Interviewer: The target is a bacterial four helix bundle protein.

Its sequence is: MNYEELNVFKESHKFVLEIYKITETFPNEEKFRLVDQLIRASYSIPSNIAEGNSRNTTKDYINYLYNARGSANEIKYFLLLSKDLGYISMERYLELKTKIEDIIKMLNGLINSLKRKI

The starting minibinder is: SPRLYTLDEFIAPAREGERLHERLRAAQEAVRESRGEGGDEARKALAEVEPFYDANQRRFYQFLRAYDDQLDAQEAQQ

Here is the predicted structure of the unmutated complex.
């Protein structure tokens, strides 16, 4: 992985840890519902980056990055829902929203960089 | 002994997490669809998957924590 790829992977990985932390306080009835959706969507980002980077073609890599971006957009909705249900504060929501939007910007930058190579 | 984790070692636990997520969703859907008479079988299936999901999530979190420490140590050396 080059520096750009490592940077987006590392930031997405740290974001997964933050999701695990904030969901610890969610009601237990959400464990297999909203918590599951947040956690799954969060680790899909770094897993798609890692798996896409191992592919033989740049087109395949880009398709995995599209999947990572899709998961990041799902997280935006699940964070909003978590705030509206009262599970996280407005302040915590805005922090996490900014972080996931930054990850989306990094993914878009990487996608655009790779598109220039095909 | 302390060793550096690879990206491939991250992929396998993430794939297992996706498989368990899909099993969880399927079991939950079966409960919703069973309405009454078939519900005991569907609820038993859900109860069977929930412990595996929990165990996988705890192991995966411990792995993510350990891998994050490795990433931080590598960054500090660069």

Designer: Structures and outcomes alike are computed rather than measured, with each replacement judged by how a prediction model scores the interface.

Interviewer: What does the binder's first mutant do, with H to Y at position 21 and L to M at position 71?

Designer: H21 hydrogen-bonds to the target's D36 and R40, and L71 rests against its K10 and H13. The mutant underperforms the start in silico. It has no reliable placement, so contacts cannot explain why.

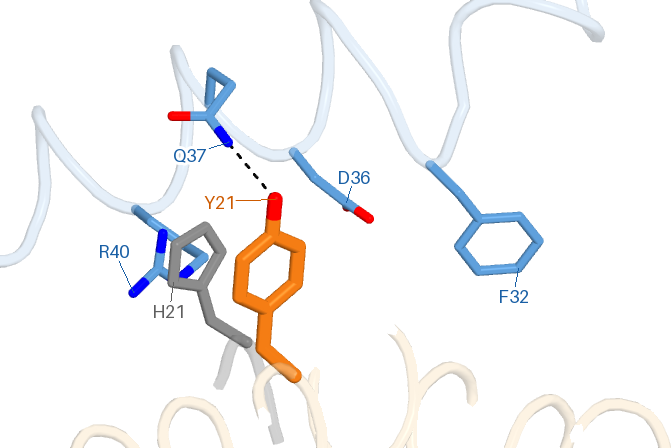
H to Y at position 21 near target D36 and R40, with the old side chain gray, the new one orange and target residues blue. Dashes in these pictures mark polar contacts in a single prediction; the text counts only contacts that most of the models share.

Interviewer: And H to F at position 21 with Y to F at position 53?

Designer: Both original residues hydrogen-bond to target D36. The pair is predicted to weaken binding. The pose is uncertain, but phenylalanine can make neither bond, which may matter.

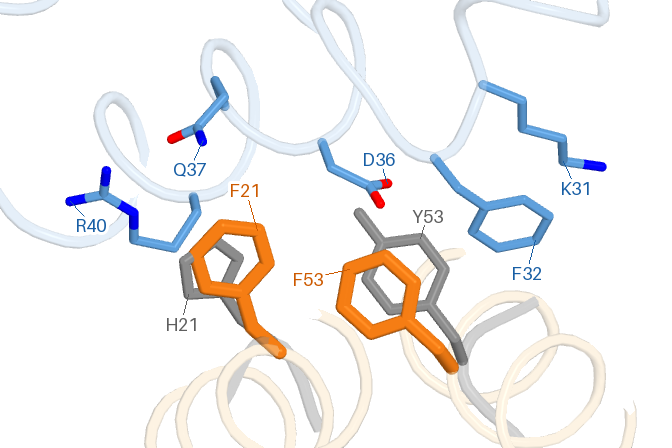
H to F at position 21 and Y to F at position 53, near target F32, D36 and R40.

Interviewer: What about Q to M at position 28 and D to A at position 72?

Designer: Q28 hydrogen-bonds to the backbone of target F32, and D72 forms a salt bridge with target K14. This mutant is inferior to the start by the score. No dependable pose emerges; losing polar links at both ends of the site is a possible cause.

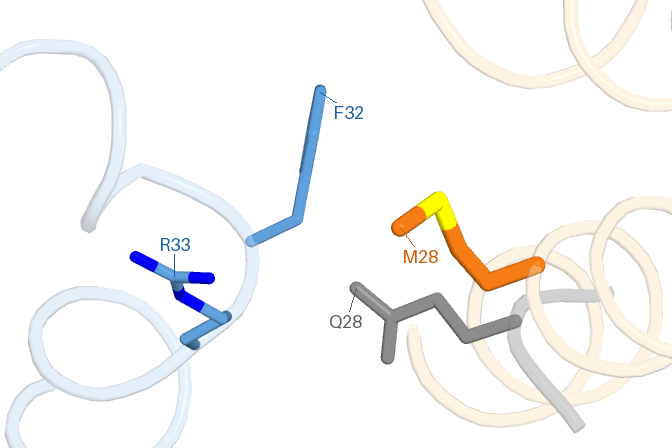
Q to M at position 28, near target F32 and R33.

Interviewer: How does F to I at position 10 fare with H to Y at position 21?

Designer: F10 lies against the target's F9, P46 and S47, and H21 against its D36 and R40. By the model, the mutant is less likely to bind, so the start remains the running best. Its placement is too uncertain to suggest a reason.

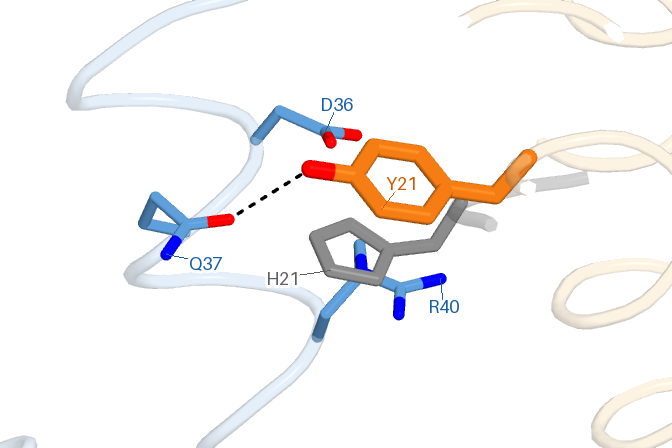
H to Y at position 21, near target D36, Q37 and R40.

Interviewer: And D to T at position 54 with Q to D at position 57?

Designer: D54 pairs with the target's K31 and touches its F32, while Q57 hydrogen-bonds to its Y20. The mutant outperforms the start in silico and becomes the running best. T54 only grazes its neighbours, whereas D57 keeps the hydrogen bond and also presses against target Y20. The shorter side chain may fit more snugly, though neither replacement is tested alone.

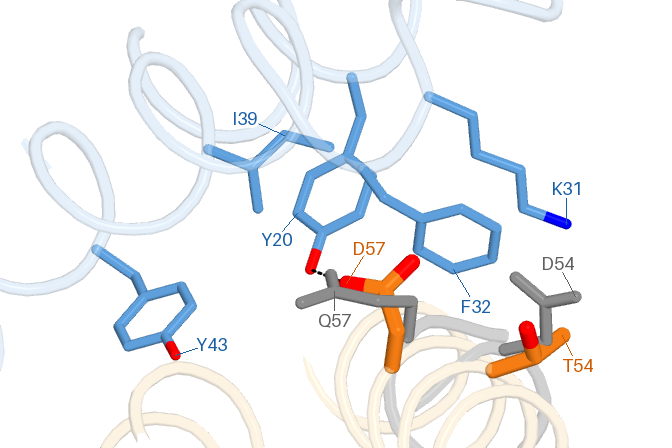
Q to D at position 57 and D to T at position 54, near target Y20, K31 and F32.

Interviewer: On that background, what comes of H to Y at position 21 and L to M at position 71?

Designer: Here H21 contacts target D36 and R40, and L71 touches target H13. Binding is predicted to weaken, so neither is kept. There is no trustworthy pose to interpret.

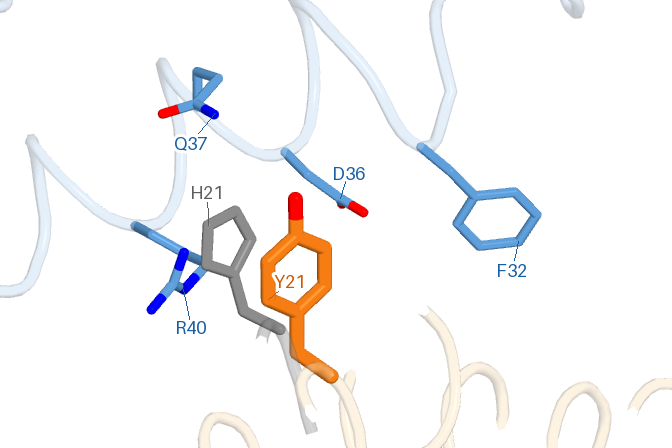
H to Y at position 21, beside target F32, D36, Q37 and R40.

Interviewer: What about A to S at position 14 and E to D at position 18?

Designer: A14 sits against the target's Y43, and E18 brushes its R40 and Y43. The score rates this mutant inferior to the running best. S14 still touches target Y43 and D18 gains a salt bridge with target R40, but binder L4 leaves target M1 and F9. A shift along the helix may offset the new bridge.

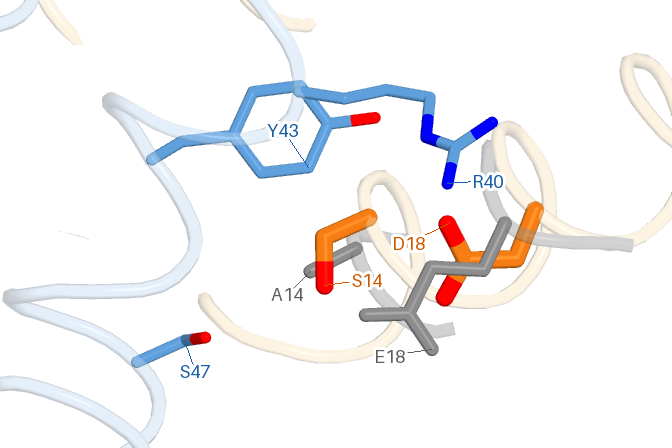
A to S at position 14 and E to D at position 18, near target R40, Y43 and S47.

Interviewer: And G to A at position 17 with L to M at position 71?

Designer: G17 hardly reaches target Y43, and L71 touches target H13. This mutant is far more likely to bind, by the model, and both replacements carry forward. A17 nestles against target Y43 and makes a backbone hydrogen bond to it, M71 spans target F9, K10 and H13, and binder L7 takes over from L4 against target M1 and F9. Alanine may steady the helix while flexible methionine covers more surface, but their contributions cannot be separated.

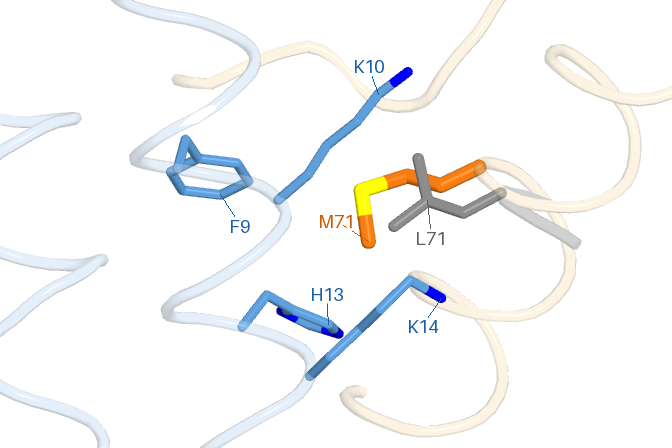
L to M at position 71, near target F9, K10 and H13.

Interviewer: What happens with R to L at position 15 and Y to R at position 67?

Designer: R15 forms a salt bridge with target E51, and Y67 leans on target F9 and H13. The pair is predicted to weaken binding greatly and is dropped. The model cannot place it reliably; removing a charge pair and an aromatic contact together is a plausible cause.

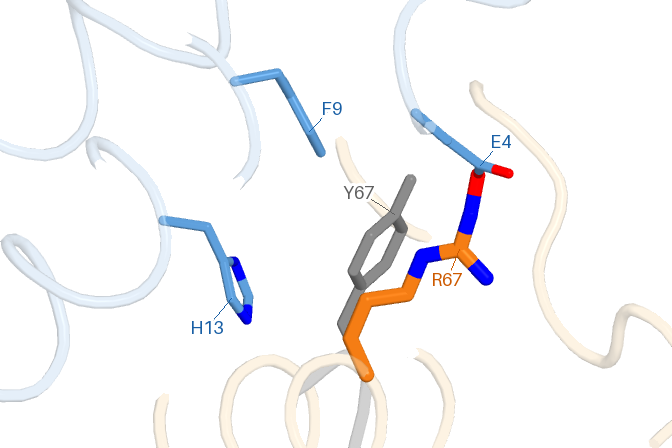
Y to R at position 67, near target F9 and H13.

Interviewer: And F to V at position 10 with E to D at position 50?

Designer: F10 touches the target's F9, H13, P46 and S47, and E50 its F32. In silico, the mutant underperforms the running best by a wide margin. Its pose is unresolved, though both shorter side chains could fall short of their partners.

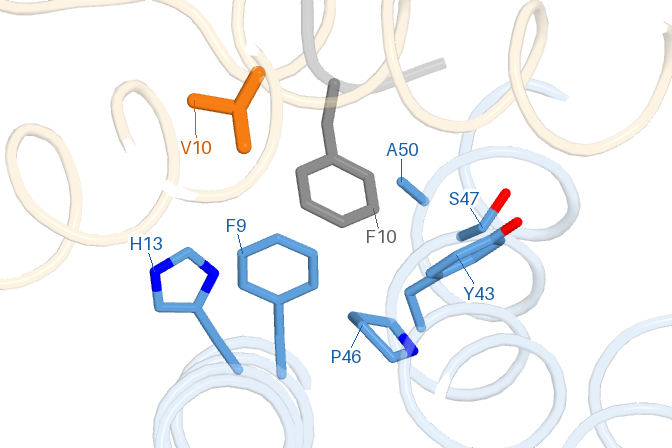
F to V at position 10, near target F9, H13, P46 and S47.

Interviewer: How about H to Y at position 21 with R to I at position 65?

Designer: H21 hydrogen-bonds to the target's D36 and touches its R40, while R65 skims its L17. The mutant is superior by the score and becomes the running best. Y21 lies across target D36, Q37 and R40, while I65 still only skims target L17. Binder R25 gains a salt bridge with target D36 as binder Y53 loses its hydrogen bond there. Earlier mutants containing Y21 fare worse, so its value may depend on other residues, such as binder A17 or I65.

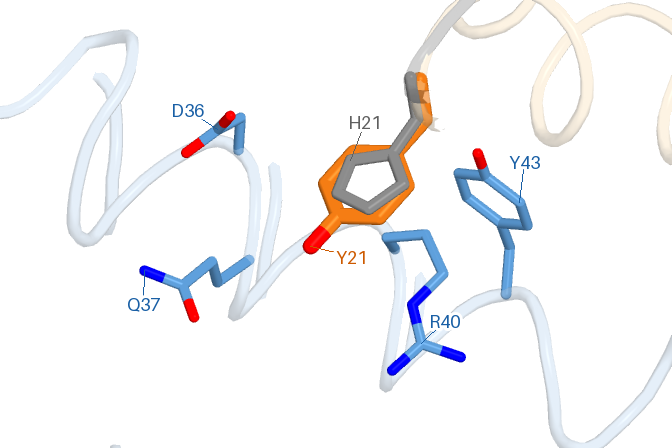
H to Y at position 21, near target D36, Q37, R40 and Y43.

Interviewer: What do E to D at position 18 and Y to F at position 53 do?

Designer: E18 makes a backbone hydrogen bond to target Y43, and Y53 rests on target F32 and D36. By the model, the mutant is far less likely to bind than the running best. D18 pairs with target R40 and F53 keeps both neighbours, so the contacts do not explain so large a drop.

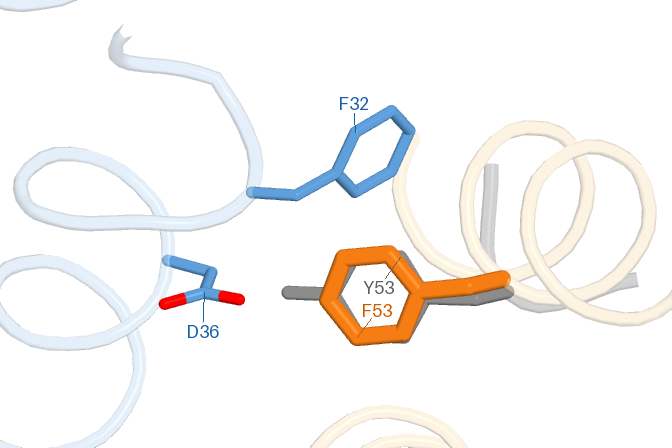
Y to F at position 53, near target F32 and D36.

Interviewer: And F to L at position 60 with D to E at position 72?

Designer: F60 meets target Y43, and D72 pairs with target K14. This mutant is far inferior by the score and is set aside. L60 still touches target Y43, but E72 finds no steady partner, and binder E18 loses its backbone hydrogen bond. The salt bridge may need aspartate's geometry, and leucine may be a poor substitute for a ring.

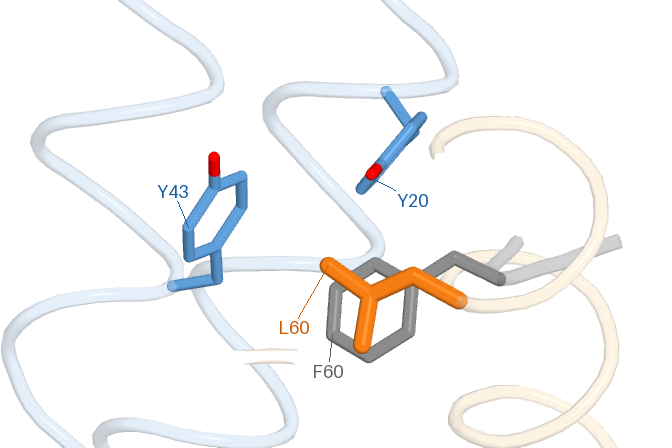
F to L at position 60, near target Y20 and Y43.

Interviewer: What about A to S at position 14 and L to V at position 20?

Designer: A14 lightly touches target Y43 and S47, and binder L20 has no lasting target contact. Predicted binding is about unchanged, and the running best stands. S14 gains a hydrogen bond to target S47, perhaps offset by the loss of binder E18's bond to target Y43.

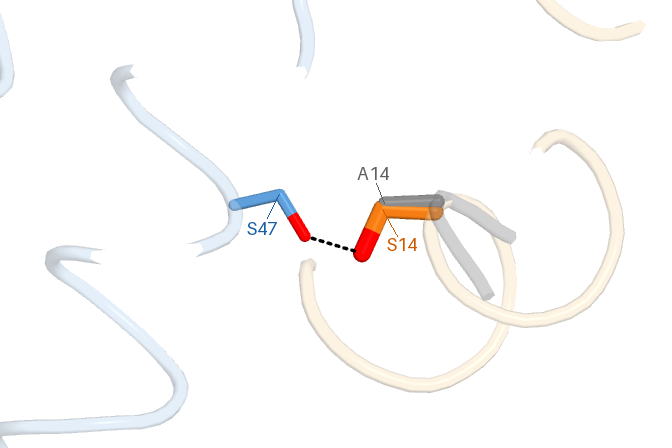
A to S at position 14, near target S47.

Interviewer: How does Y to V at position 53 fare with T to V at position 54?

Designer: Y53 covers the target's F32 and D36, and T54 grazes its K31 and F32. The mutant underperforms badly in silico and is not kept. Both valines touch target F32, but V53 misses target D36. Binder R25 loses its salt bridge and binder D57 its hydrogen bond to target Y20, suggesting that the surrounding polar network rearranges.

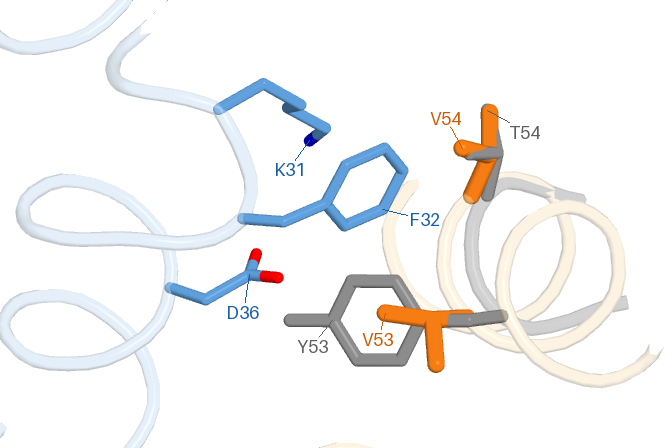
Y to V at position 53 and T to V at position 54, near target K31, F32 and D36.

Interviewer: And F to M at position 10 with Q to K at position 28?

Designer: F10 sits among target F9, H13, P46 and S47, and Q28 bonds to the backbone of target F32. The score is about level, so the running best stays. M10 touches target A50 instead. K28 keeps the backbone bond and pairs with target D36 while binder R25 lets go, which may amount to an even trade.

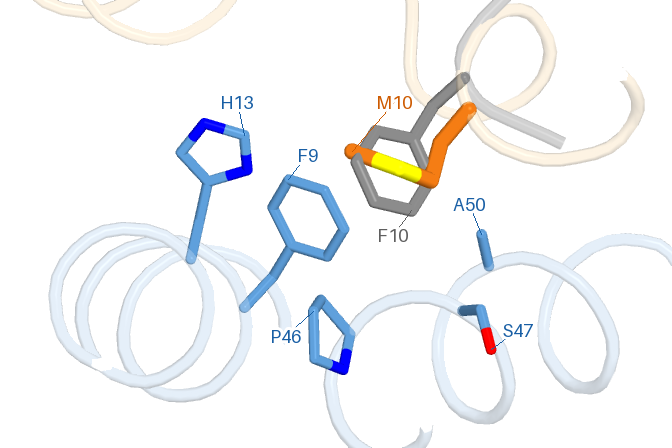
F to M at position 10, near target F9, P46 and A50.

Interviewer: Which design is best overall?

Designer: The one combining G to A at position 17, H to Y at position 21, D to T at position 54, Q to D at position 57, R to I at position 65 and L to M at position 71. By the model, it is far more likely to bind than the start, and its interface is predicted with confidence.

Its sequence is: SPRLYTLDEFIAPAREAERLYERLRAAQEAVRESRGEGGDEARKALAEVEPFYTANDRRFYQFLIAYDDQMDAQEAQQ

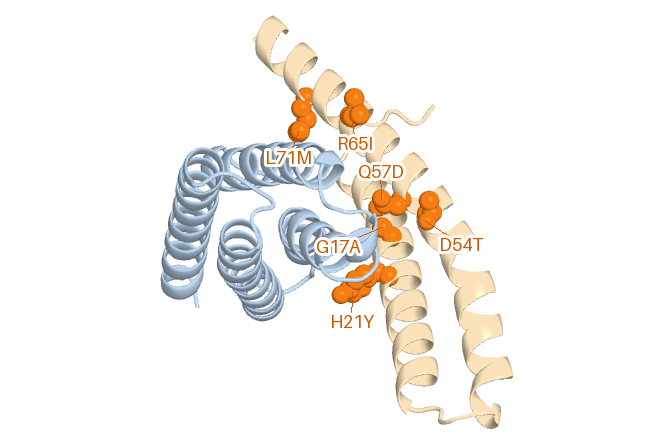
The whole final complex, with the target pale blue, the binder pale orange and side chains that differ from the start as orange spheres.

Interviewer: What does this target want from a binder?

Designer: The predictions favor two helices that cover its exposed rings with mostly nonpolar side chains. Binder L7, F10, Y67 and M71 gather around target F9 and H13, binder A17 and F60 meet target Y43, and binder L24 and Y53 cover target F32. In this setting, binder Y21 suits the polar patch at target D36, Q37 and R40, and a short hydrogen-bonding side chain at position 57 suits target Y20. Complementary charges border these contacts, with binder R15 facing target E51, R25 facing target D36, D68 and D72 facing target K14, and E75 facing target K10.

Because replacements come in pairs, warnings about single positions are tentative. The predictions tolerate methionine at position 10 alongside lysine at 28, but disfavor mutants with valine or isoleucine at 10, or aspartate at 18 despite its added salt bridge. They favor keeping the binder's Y53, F60 and Y67 rings and the salt bridges of its R15 and D72.